The target is an MTH865 family protein from Euryarchaeota.

Target sequence: MGNIEEELREQFFEAFSPATYPISNQMDLVPTLPNGMSTRFESGDFSMTVIELSMRLSDKQDFPYETVEDLIEDLIDGMKEKGII

Starting nanobody, numbered sequentially along the chain: QVQLVESGGGLVQAGGTLKLSCAASGSISGLYKMAWYRQAPGKQRELVASIRIDGRIFYADSVKGRFTISKDNAENTLYLRMNSLKPEDTAVYYCKAVDRSEDSSEKYWGQGTQVTVSS

A model of the two together, with the target as the first chain:
């Protein structure tokens, strides 16, 4: 099993870095995602779409985000806090 | 529950310096993130600076190099030192804290302190 956190950080960066920052809400990410809300992130047995992450982590996000790095840190920390990873 | 009270705002000439304080009712050392936001009349509230529990700091581009965020865990106080103030920095400044646990994320806001920068 690889390092799931490191693999997901790379995928999140590639998926979310093309958005126009600052982002005021989750919908600001959608126009630049490869498959919109159905964009999928995978590492080993882990597999979740943007919409599934949104449903699990809405209380862990703190919009607006000025950088993609800020967004990714809240996502990763939230996933750990919820036991998703 | 955390209560936050801002102070240190006021009227200052352009080019001046102010230091804002945000006193917390409890320990801040375990808080996931603390931040300063500001809101000018007729505009949306915007992030100015934040500091995470791991020490990572963020600044909005409009304030980089002029403002410094810091916290004092022993005094449970968050600070914003504002140098080289401009009229466009005029706003109500708000302190925010984010407390997180496995099952919840709680966000707390202060009442705000007015900063007015005259030209």

Every structure and outcome here comes from computation, not from measurement.

What does S101A+S105H do to the starting binder's CDR3, where Ser101 and Ser105 hydrogen-bond to target Lys60 and Asp59, respectively?

Predicted affinity decreases, leaving the starting design as the current lead. The variant cannot be placed reliably on the target, so its contacts offer no explanation.

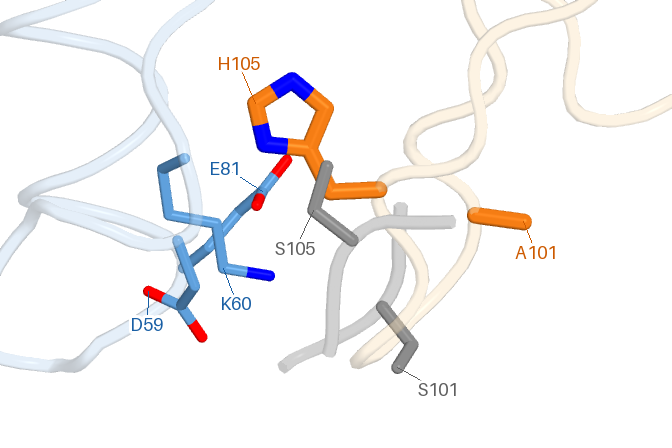
S101A+S105H near target Asp59, Lys60 and Glu81, with old side chains gray, new ones orange and target residues blue. Only one of the repeated predictions is pictured each time, with dashes for its possible hydrogen bonds; the text goes by what most predictions agree on, which may be fewer bonds.

In CDR2, Phe58 rests against target Glu66 and Thr67, while CDR3's Arg100 touches target Lys60 and forms salt bridges with Asp74 and Glu81. How does F58L+R100W fare?

Predicted affinity increases greatly, and this variant becomes the current lead. Leu58 meets target Asp70, Trp100 lies across target Lys60, Asp77, Gly78 and Glu81, and binder Arg52 gains contacts with target Glu73 and Asp77. The broad indole may suit the space over glycine while removing repulsion with Lys60, though neither replacement is tested alone.

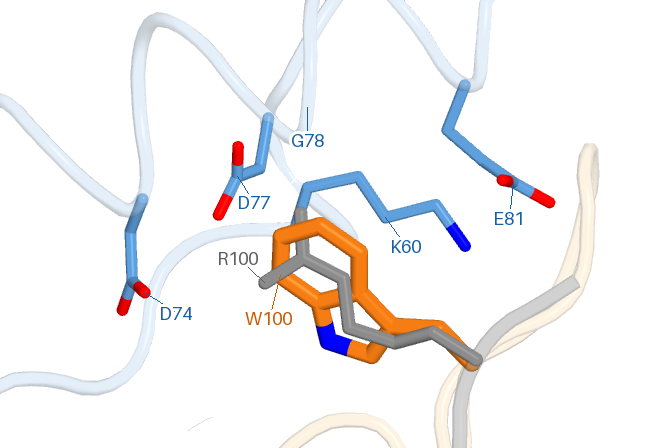
R100W among target Lys60, Asp74, Asp77, Gly78 and Glu81.

CDR2's Arg56 pairs with target Glu73 and Asp77, close to the like-charged Arg9, and CDR3's Asp103 grazes target Asp59, Lys60 and Lys82. What follows from R56F+D103Q?

Predicted affinity is essentially unchanged, so the current lead stays. Phe56 still leans on target Glu73, while Gln103 has no lasting contact. Relief of charge repulsion may offset the lost salt bridges.

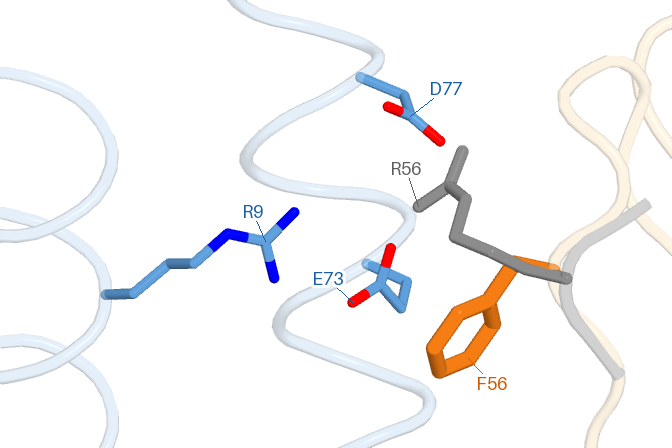
R56F beside target Arg9, Glu73 and Asp77.

What about K33L+V98L, given that CDR1's Lys33 bridges target Asp62 and Asp74, and CDR3's Val98 only brushes that same Asp62?

There is a large decrease in predicted affinity, and no dependable binding arrangement emerges. Losing a positive charge between two carboxylates is a plausible cause, but Leu98 may contribute.

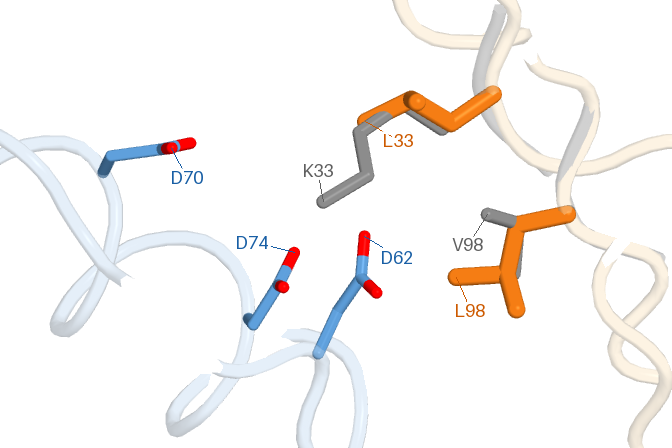
K33L+V98L overlaid on the earlier pose, with target Asp62, Asp70 and Asp74.

How does R56V alone compare, replacing the binder arginine that lies along target Glu73 and pairs with both Glu73 and Asp77?

Predicted affinity decreases sharply, and the variant's position on the target is uncertain. Since phenylalanine is tolerated here alongside D103Q, short, branched valine probably suffers from lack of reach more than lack of charge.

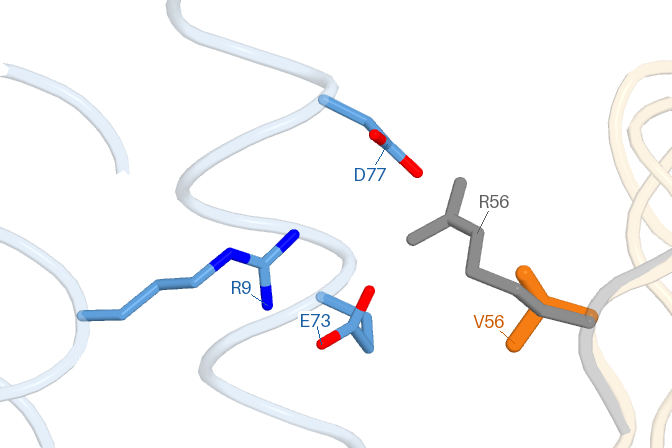
R56V overlaid on the earlier pose, with target Arg9, Glu73 and Asp77.

Binder Ser101 uses its backbone to hydrogen-bond to target Lys60. What happens with S101V?

Predicted affinity increases, and the replacement joins the current lead. Val101 keeps the backbone bond, while binder Ser104 loses one to target Asp59. The contacts do not explain the gain; perhaps valine restricts CDR3 to a useful shape.

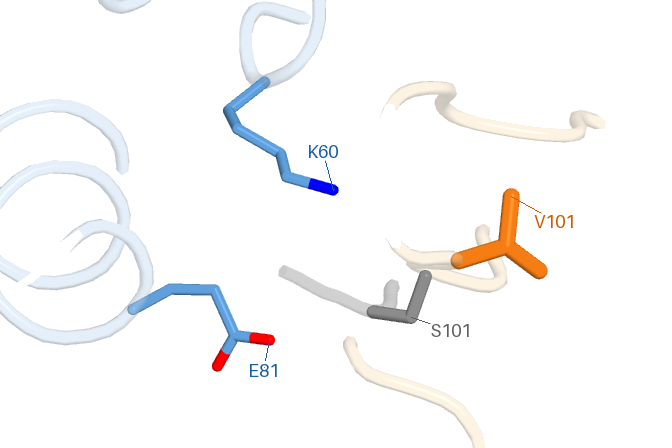
S101V near target Lys60 and Glu81.

Neither Met34 in CDR1 nor Asp54 in CDR2 touches the target consistently. What is the effect of M34L+D54S?

An increase in predicted affinity carries both replacements into the current lead. Neither new residue makes a steady contact, and binder Arg52 loses its salt bridge to target Asp77. Removing a negative charge near an acidic surface may help, as may altered internal packing around Leu34.

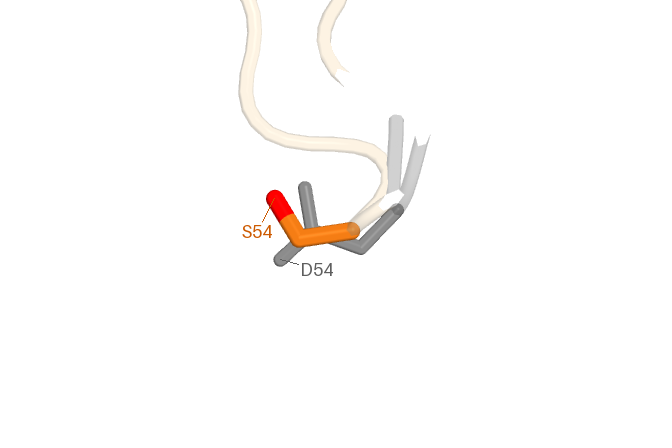
D54S, with no target residue close enough to draw.

What does S105T do in CDR3, where Ser105 now just skims target Asp59?

Predicted affinity decreases. Thr105 forms hydrogen bonds with the Asp59 backbone, but binder Lys107 loses its bond to target Gln61, and framework Leu47 trades its bond to target Glu66 for packing. The local gain may come at the expense of the wider fit.

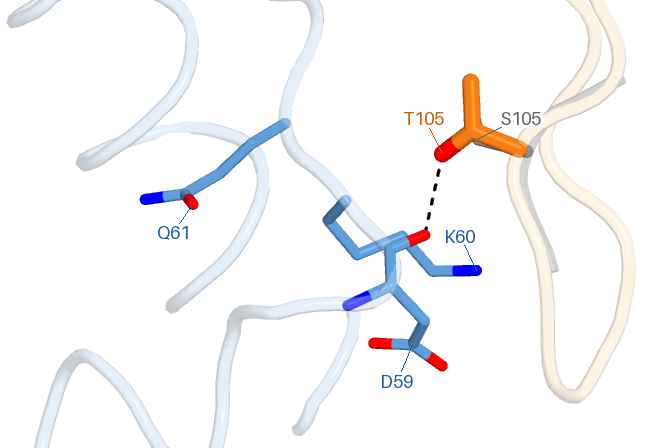
S105T beside target Asp59, Lys60 and Gln61.

In CDR3, Lys96 forms a salt bridge with target Asp62, and the Ser104 backbone bonds to target Lys60. How does K96H+S104E turn out?

Predicted affinity decreases steeply, with no trustworthy model of the complex. Mostly neutral histidine would be a poor partner for Asp62, and glutamate adds negative charge near target Asp59; either could be responsible.

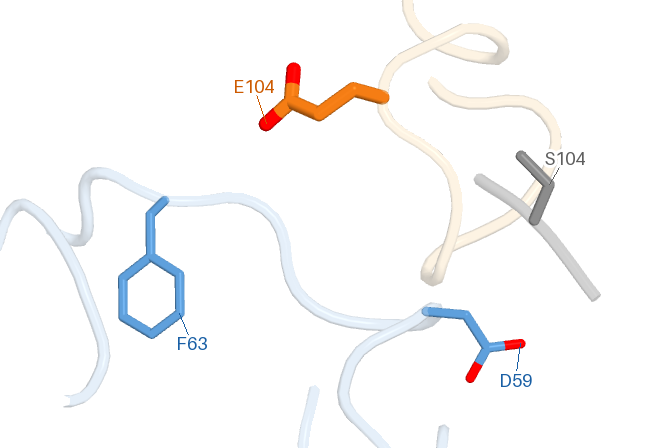
S104E overlaid on the earlier pose, with target Asp59 and Phe63.

CDR1's Tyr32 presses against target Asp74 and Asp77 and hydrogen-bonds to both, while binder Trp100 covers the patch around target Gly78. What comes of Y32H+W100R?

The result is a large decrease in predicted affinity. His32 hydrogen-bonds to target Asp74 and Glu81, and Arg100 forms salt bridges with both, but binder Val101 and Ser104 lose their backbone bonds to target Lys60. Added charge pairing apparently cannot replace the fit of the larger aromatic side chains, although the two effects are not separated.

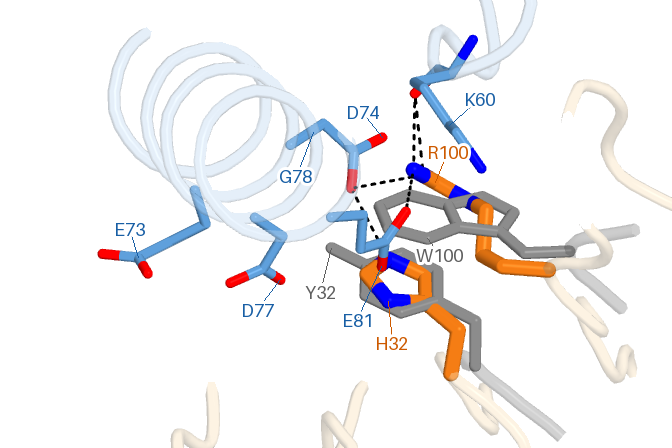
Y32H+W100R with target Lys60, Asp74, Asp77, Gly78 and Glu81.

CDR2's Arg52 pairs with target Asp70 and Asp74, hydrogen-bonds to the Asp70 backbone and touches Glu73. What does R52K change?

Predicted affinity decreases greatly. Lys52 keeps the salt bridges but loses the other contacts, suggesting that arginine's flat, hydrogen-bonding guanidinium group matters beyond its charge.

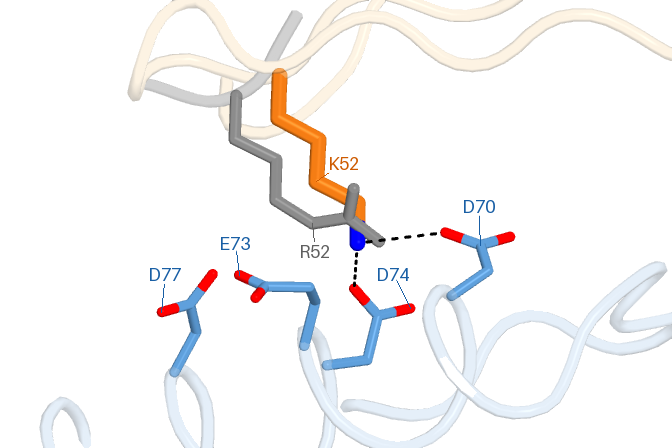
R52K facing target Asp70, Glu73, Asp74 and Asp77.

And Y32A+R52N, which replaces the binder tyrosine on target Asp74 and Asp77 and the arginine on target Asp70, Glu73 and Asp74?

Predicted affinity decreases heavily, and no convincing placement is found. Both new side chains are probably too short to engage this acidic helix.

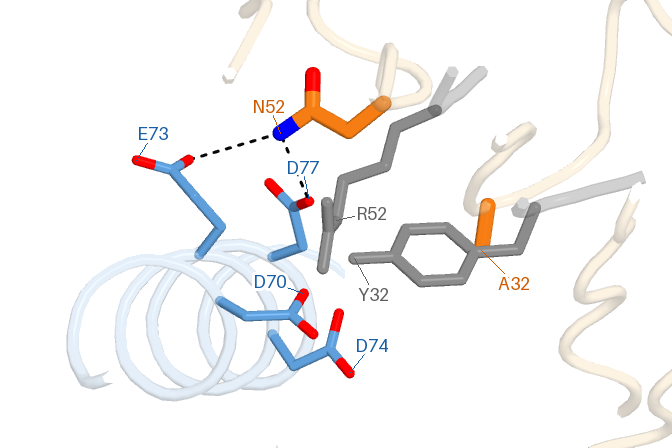
Y32A+R52N with target Asp70, Glu73, Asp74 and Asp77.

Binder Leu58 sits against target Asp70, and binder Asp103 lies near the like-charged target Asp59. How does L58R+D103H perform?

A sharp decrease in predicted affinity follows, with the binding geometry unresolved. Both replacements look electrostatically reasonable, so charge alone seems insufficient; arginine may be too bulky at this spot.

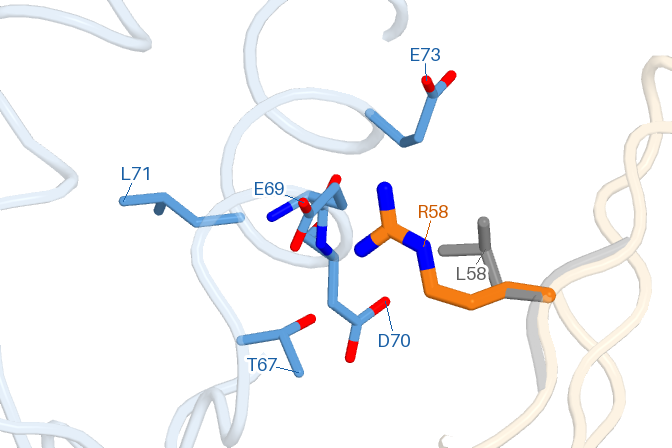
L58R overlaid on the earlier pose, with target Thr67, Glu69, Asp70, Leu71 and Glu73.

What does V98P+V101I do to CDR3, where Val98 lightly touches target Asp62 and the Val101 backbone bonds to target Lys60?

Predicted affinity decreases greatly, and the new contacts cannot be read reliably. Proline may distort the loop by constraining its backbone and removing an amide hydrogen, though isoleucine's role is unknown.

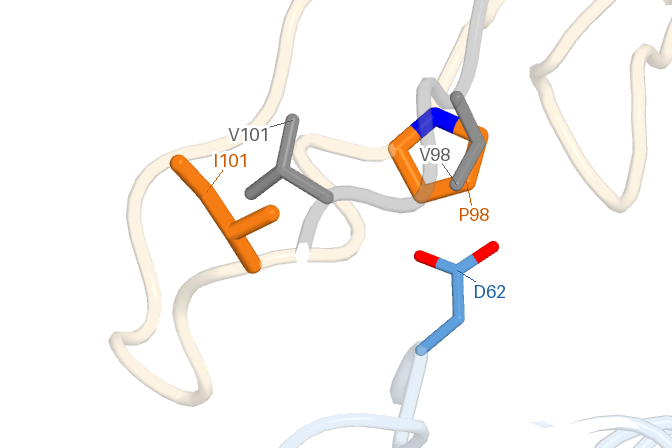
V98P+V101I near target Asp62.

With binder Leu58 on target Asp70 and binder Trp100 over target Gly78 and its neighbors, what does L58R+W100D bring?

It brings a large decrease in predicted affinity and no well-defined complex. Asp100 would remove the aromatic surface and could repel target Asp77 and Glu81, but L58R also appears in another poorly ranked variant.

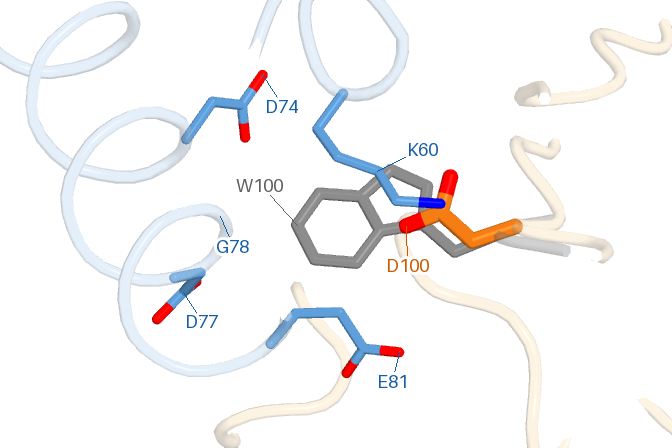
W100D overlaid on the earlier pose, with target Lys60, Asp74, Asp77, Gly78 and Glu81.

Binder Arg56 and Lys96 form salt bridges with target Glu73 and Asp62, respectively. What results from R56N+K96W?

Predicted affinity decreases steeply. Asn56 and Trp96 touch the same partners without charge pairing, and binder Leu47 and Lys107 lose hydrogen bonds to target Glu66 and Gln61. Lost charge, asparagine's shorter reach and tryptophan's bulk could all contribute.

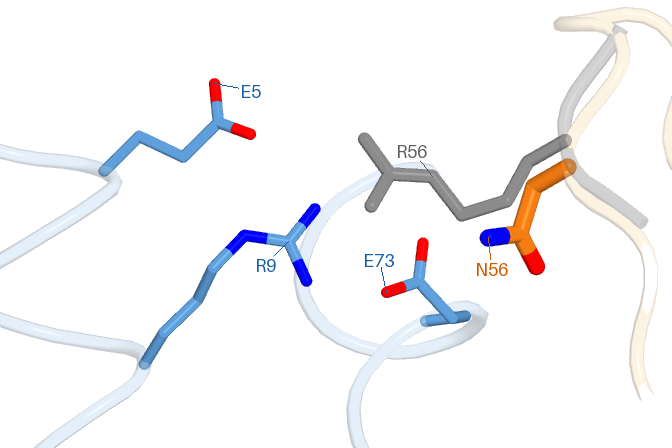
R56N near target Glu5, Arg9 and Glu73.

Which design is best overall?

It carries M34L+D54S+F58L+R100W+S101V, with a confidently modelled interface and a large increase in predicted affinity over the start.

Final sequence: QVQLVESGGGLVQAGGTLKLSCAASGSISGLYKLAWYRQAPGKQRELVASIRISGRILYADSVKGRFTISKDNAENTLYLRMNSLKPEDTAVYYCKAVDWVEDSSEKYWGQGTQVTVSS

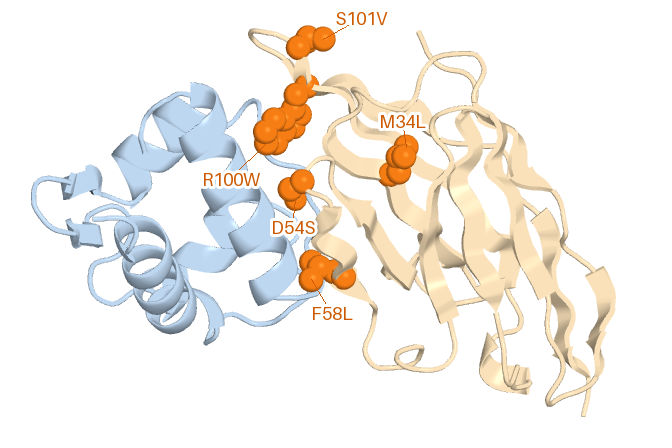
The final complex, with the target pale blue, the binder pale orange and side chains that differ from the start as orange spheres.

What does this target want from a binder?

The predictions favor well-placed positive charges: binder Lys33, Lys96 and Lys107 around target Asp62, and specifically arginine at binder position 52 against target Asp70 and Asp74. They also favor large aromatics, with Tyr32 on target Asp74 and Asp77 and Trp100 over target Gly78. Binder position 56 appears to need a long or aromatic side chain against target Glu73. Valine is preferred to serine at 101, while the binder's Leu34, Ser54 and Leu58, like its aromatics and lysines, are supported only by paired replacements.

The predictions argue against stripping those lysines, shrinking the aromatics, adding acidic residues to CDR3, or using valine at 56, arginine at 58, proline at 98 or threonine at 105.